# Minibinder variants against a bacterial S9 family peptidase

The target is a bacterial S9 family peptidase.

Target sequence: MRSGDEAIILEIDEIPNQIPVDRDTQFGASERFSEGSVAPNNSWLALVTSGAAHSAGWLVKPHTQQLQPATFQYGGNITIGPWSEDSQYVVFVEKGPAGDRTLTVVDRKQLGETVEESAMPVRTPNHEAQPPTEQIYEAVGWRNGRLLFQVNGDRWFFDPDTEEVQQKS

Starting binder: MRLVLYPYFPADAGGKPRPAIWIIEAPPGEHPGARPRADPLAPDRVRVSAVDADDRVLASVTLSAPAEEVAEQVRRRNR

This is the structural model for those sequences.
Amino acid sequence: MRSGDEAIILEIDEIPNQIPVDRDTQFGASERFSEGSVAPNNSWLALVTSGAAHSAGWLVKPHTQQLQPATFQYGGNITIGPWSEDSQYVVFVEKGPAGDRTLTVVDRKQLGETVEESAMPVRTPNHEAQPPTEQIYEAVGWRNGRLLFQVNGDRWFFDPDTEEVQQKS
Amino acid sequence: MRLVLYPYFPADAGGKPRPAIWIIEAPPGEHPGARPRADPLAPDRVRVSAVDADDRVLASVTLSAPAEEVAEQVRRRNR
């Protein structure tokens, strides 16, 4: 890989051949790139890769080939939501096999070696009590460093510094 | 498929590297007729996709860049 005025080329066979979800769990290699999103200040690239039965989200610095795991979705797909305006946070949208749709925020300054270490799942307090058909999260956008999101029409803020949610009245 | 990212250097920037343009390509042998396509979203935002011969999106990347400058670079790439 080169920097400056040269093109940067990332090949799919340079994606790790195992997707590290946590310390003890990994999945097979991705087969294709499906989506990317460049941070507003061009500091980082969010990527989605897809395989036969899963999708993974990654963060990559523009001038490296080191993909850092960000999120994972078995049996579904992932799309990329908005970056925060300061380019520190990005939202991934995971679409699950039961029709659920969830959000994961990732801090590019606090990435780990696994999805578990990097991911900040965005969940309301009653998430676990809801059926998948009521687990439909939508990222609206970033407001004053917090993520505005909706679940079943109810509006919430997620604060990535505290990982807490607050319902918007 | 490969992701090809092109840096952009505004003419008045003194030649300093500032990557602002990113293009996704599919190698022609893997997807015959595939090409990049720029879809302006706003004056400062653009989606660049690798599309197949039927204009189906194979992959895309969204960037914060001058949309017309990115579209011109994609047109030059396609010539």
């Amino acid at each position: 890989m080169r920097s400056g005025d040269e093109a940067i080329i990332l090949e799919i066979d340079e994606i790790p051949n195992q997707i590290p979800v946590d310390r003890d769990t990994q999945f097979g290699a991705s087969e294709r790139f499906s989506e990317g999103s460049v941070a507003p200040n061009n500091s980082w690239l969010a990527l989605v890769t897809s395989g036969a039965a899963h999708s993974a989200g990654w963060l990559v610095k523009p001038h490296t080939q080191q993909l850092q795991p960000a999120t994972f979705q078995y049996g579904g797909n992932i799309t990329i939501g908005p970056w925060s305006e300061d380019s520190q946070y990005v939202v991934f949208v995971e679409k699950g096999p039961a029709g659920d749709r969830t959000l994961t925020v990732v801090d590019r300054k606090q990435l780990g070696e696994t999805v578990e270490e990097s991911a900040m799942p965005v969940r309301t307090p009653n998430h676990e009590a809801q059926p998948p058909t009521e687990q439909i999260y939508e990222a609206v956008g970033w407001r004053n460093g917090r993520l505005l999101f909706q679940v079943n029409g109810d509006r919430w803020f997620f604060d990535p510094d505290t990982e807490e949610v607050q319902q918007k009245s | 498929m490969r992701l090809v990212l092109y840096p952009y250097f505004p003419a008045d920037a003194g030649g300093k590297p500032r990557p602002a343009i990113w293009i996704i390509e599919a190698p022609p042998g893997e997807h015959p007729g595939a090409r990049p396509r720029a879809d302006p979203l706003a004056p400062d935002r653009v989606r660049v996709s690798a599309v197949d011969a039927d204009d189906r999106v194979l992959a895309s990347v969204t960037l914060s860049a001058p949309a017309e400058e990115v579209a011109e670079q994609v047109r030059r790439r396609n010539r």

All structures and binding effects here are computed predictions, not measurements.

## The first and fifth strands

The variant with binder mutations P7F and S64K is predicted to bind worse than the starting design. Originally P7, just past the first strand, touches target E6, and S64, on the fifth, meets target P40. Both replacements are larger and may fit poorly, but the variant cannot be placed reliably.

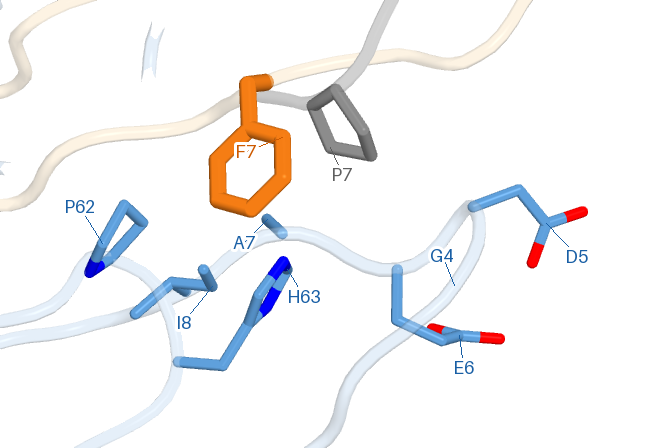
P7F overlaid on the earlier pose near target E6 and A7, with the old side chain gray, the new one orange and target residues blue. Each close-up shows one of several predicted models, with close polar atoms joined by dashes; the description keeps to bonds found in a majority of the models.

L3K with L63I also scores below the start. Binder L3 hydrogen-bonds to the backbone of target L10 and nestles among L10, F33 and L47, while binder L63 covers target V38. No dependable pose emerges, though lysine's charge would seem ill suited to that greasy patch.

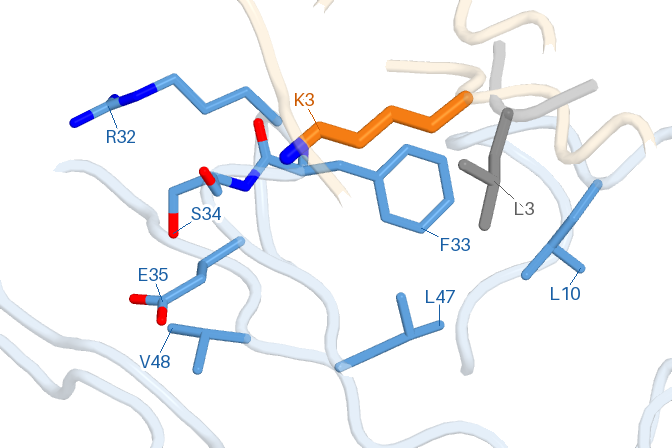
L3K overlaid on the earlier pose, by target L10, F33 and L47.

L3F with V61A is predicted to be strongly damaging, and its placement is uncertain. Phenylalanine keeps position 3 hydrophobic but may be too bulky, while alanine could leave a gap where binder V61 lies over target G36.

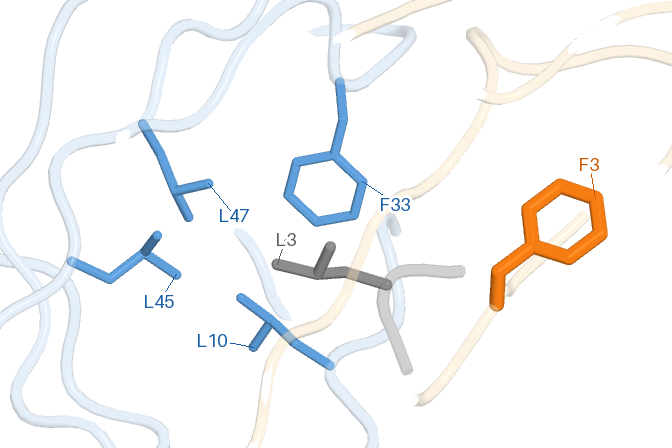
L3F overlaid on the earlier pose, by target L10, F33 and L47.

W22Y with S64P is predicted to be highly advantageous and becomes the running best. On the binder's second strand, Y22 keeps tryptophan's contacts with target V38 and P62. Binder P64 retains target P40 and adds V38, plausibly because its nonpolar ring suits both.

The pose also shifts. Binder M1 gains target R32, binder R2 moves from target I9 to I8, and binder L3 gains a backbone hydrogen bond to I9. Binder V4 loses I9, and binder L5 trades its backbone bond with target I8 for one with A7. Neither mutation can be credited alone.

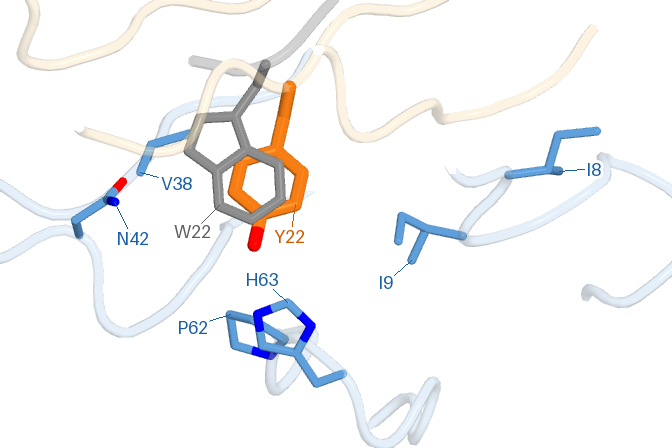
W22Y beside target V38 and P62.

## The binder's N-terminus

R2Y with L5I scores far below the running best. Binder R2 lies along target I8 and E11, and binder L5 rests against target I9. The variant's pose is unresolved, but tyrosine removes a positive charge near the glutamate, and isoleucine's branching may alter the fit.

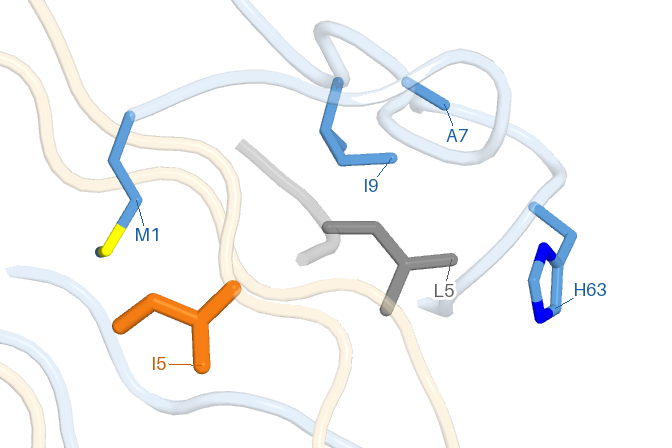
L5I overlaid on the earlier pose, near target A7 and I9.

M1W with R2N is predicted to bind much worse. Binder M1 ordinarily bonds to the backbone of target I12 and contacts R32 and F33. In a different pose, N2 takes over that role and also hydrogen-bonds to F33's backbone, while W1 lies against target E11. The strand seems to have slipped by a residue.

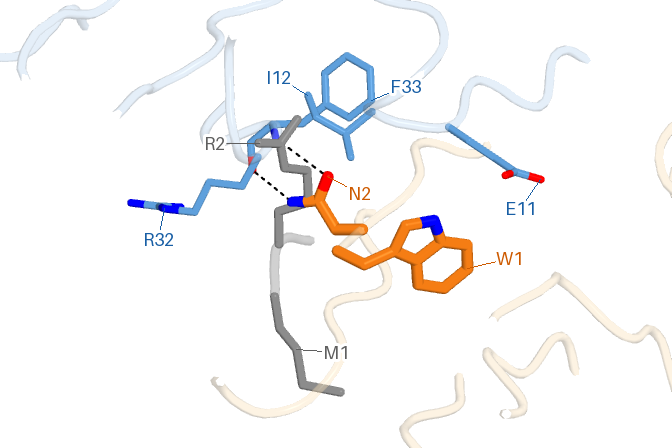
R2N and M1W near target E11, I12, R32 and F33, with the old binder overlaid on the new pose.

## The second strand and its surroundings

A20I with I24V is predicted to be very damaging. Binder loop position 20 only grazes target N42, before and after. Binder I24 spans target F33 and E35, whereas the shorter valine reaches only F33. Binder A59 picks up F33, but the first strand loses contacts with target R32, I8 and I9, suggesting that it is less well seated.

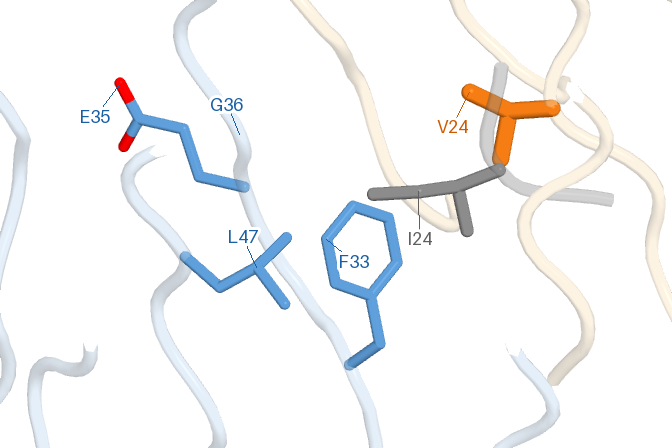
I24V beside target F33 and E35.

S60D with R77L scores far below the running best and has no trustworthy pose. Binder S60 makes backbone hydrogen bonds to target S34 and G36, and R77, on the binder's helix, forms a salt bridge with target E6. Leucine cannot make that bridge, and aspartate may be repelled by target E35.

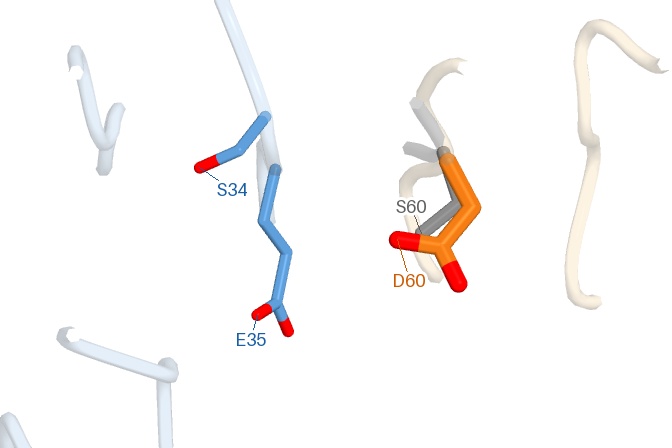
S60D overlaid on the earlier pose, beside target S34 and E35.

Y22L with L63A is predicted to bind far worse. Where the binder's tyrosine covers target V38 and P62, leucine merely brushes V38; A63 still touches V38. The first strand drifts toward its starting arrangement, with binder L3 losing target I9 and binder L5 bonding to I8 again. Shrinking both side chains probably leaves this patch underfilled.

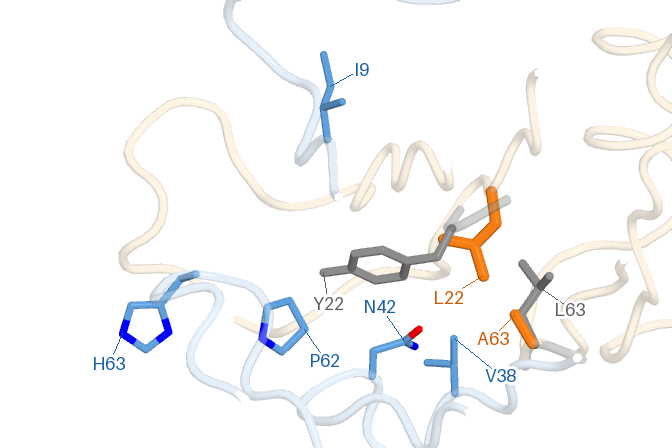
Y22L and L63A around target V38 and P62.

M1L with Y22W is also predicted to be severely damaging, and the binder cannot be docked with confidence. Leucine may fit target R32 and F33 less well than flexible methionine. Tryptophan contacts target V38 and P62 in the starting design but may not suit the shifted pose.

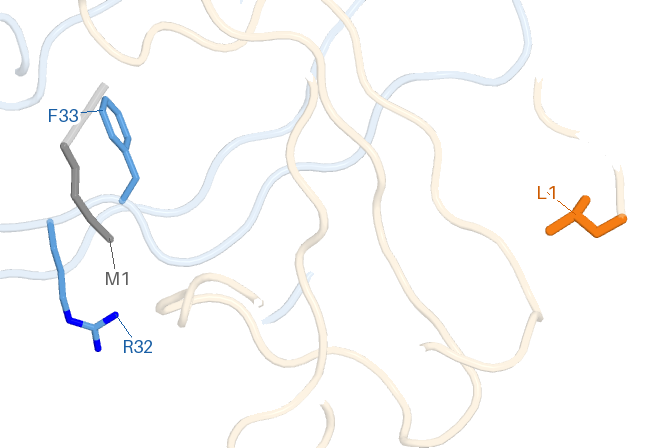
M1L overlaid on the earlier pose, by target R32 and F33.

## The end of the first strand and the following loop

Y6L with P10Y scores far below the running best. Binder Y6 leans against target E6, while binder P10 has no consistent partner. With no reliable pose, losing the flat aromatic face and loosening the loop are both possible causes.

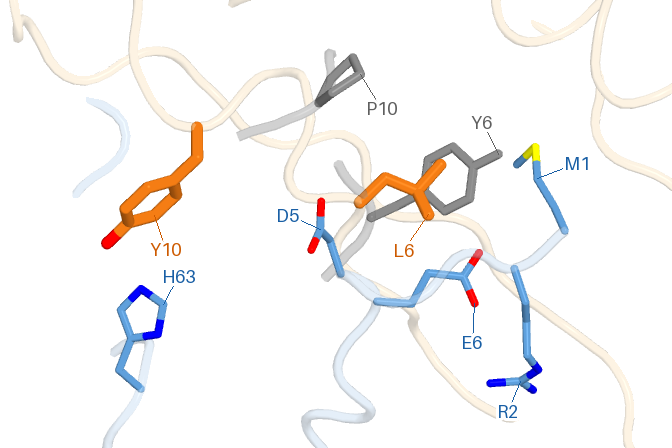
P10Y and Y6L overlaid on the earlier pose, near target M1, R2 and E6.

A11P with I24L is predicted to bind much worse. Binder position 11 stays without a lasting target contact. Leucine at 24, like valine, keeps target F33 but loses E35, and the first strand again slides toward its starting contacts. Isoleucine's particular shape may matter, although the proline could also disturb the loop.

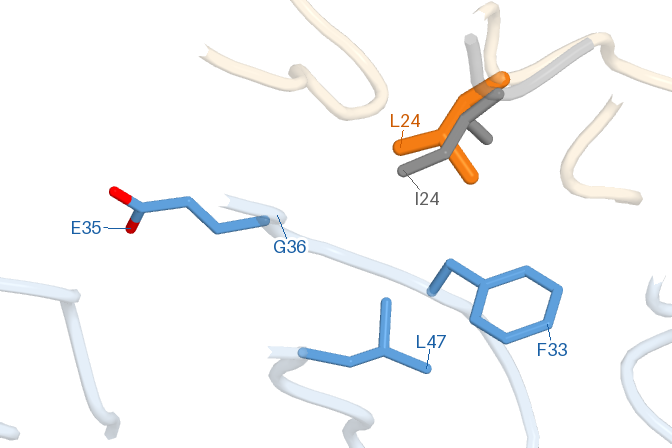
I24L beside target F33 and E35.

Y6F with P19F is predicted to be advantageous and becomes the running best. Binder F6 keeps the contact with target E6, so tyrosine's hydroxyl appears dispensable. Binder P19 skims target N42, whereas F19 has no stable partner. These contacts do not explain the gain.

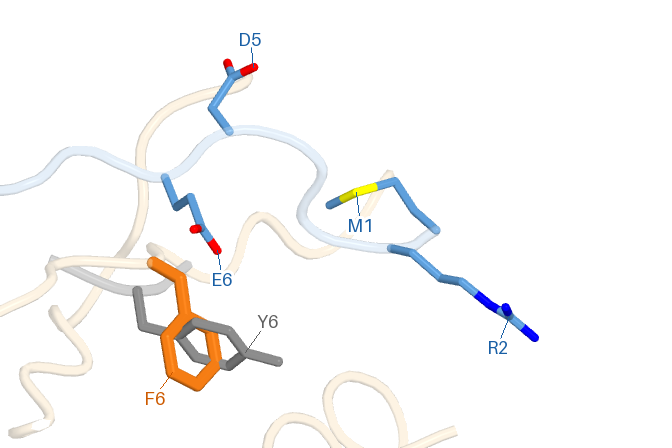
Y6F beside target D5 and E6.

## Strand pairing at target I8–E11 and S34–V38

R2Y with V61L scores far below the new running best, and its pose is undetermined. Tyrosine again replaces the binder arginine beside target I8 and E11. Leucine may crowd target G36, where valine's branching probably suits the paired strand.

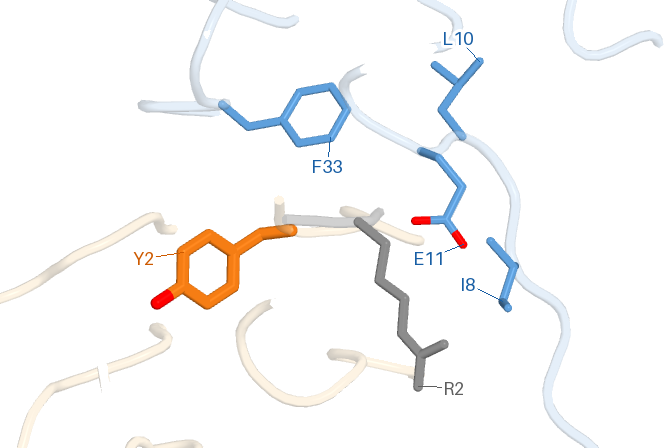
R2Y overlaid on the earlier pose, near target I8 and E11.

L58V with T62N is predicted to be heavily damaging. Binder L58 lightly contacts target R32, F33 and S34, while binder T62 bonds to the backbones of target G36 and V38. The variant's placement is unreliable, but asparagine favors strands less than threonine and might weaken this pairing.

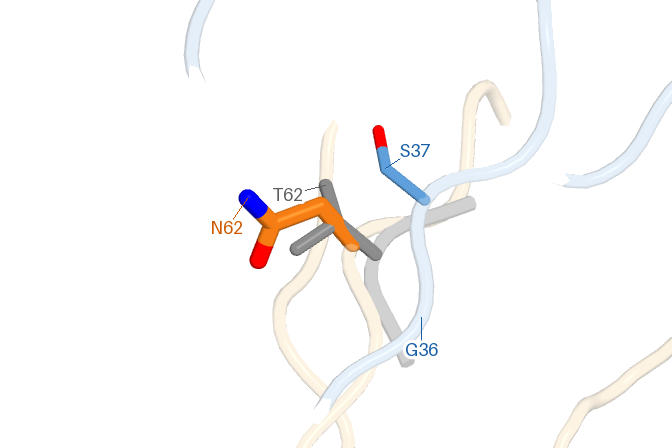
T62N beside target G36 and S37.

## What this target wants from a binder

The best design carries W22Y, S64P, Y6F and P19F, and is predicted to bind far better than the start.

Final binder: MRLVLFPYFPADAGGKPRFAIYIIEAPPGEHPGARPRADPLAPDRVRVSAVDADDRVLASVTLPAPAEEVAEQVRRRNR

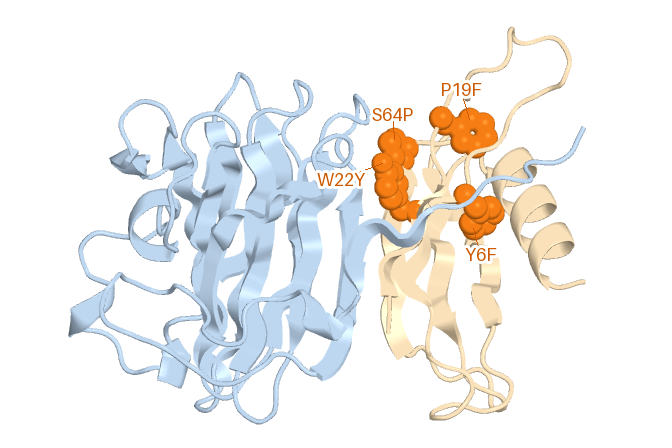
The final complex, with the target pale blue, the binder pale orange and side chains that differ from the start as orange spheres.

The predictions favor backbone pairing in two places: binder residues 1–5 along target A7–I12, and binder 60–62 along target S34–V38. Because mutations come in pairs, individual side-chain preferences remain inferences.

At the binder's N-terminus, the predictions favor methionine at 1 against target R32 and F33, arginine at 2 near E11, leucines at 3 and 5 against I9, and an aromatic ring at 6 against E6. Target V38 is best covered by binder Y22, L63 and P64. Elsewhere the binder does best with I24 spanning target F33 and E35, small neutral S60, branched V61 and T62, and R77 bridging to target E6.

The predictions argue against charge or extra bulk at binder position 3, acid at 60, smaller side chains at 22 and 63 together, and even conservative swaps at 24.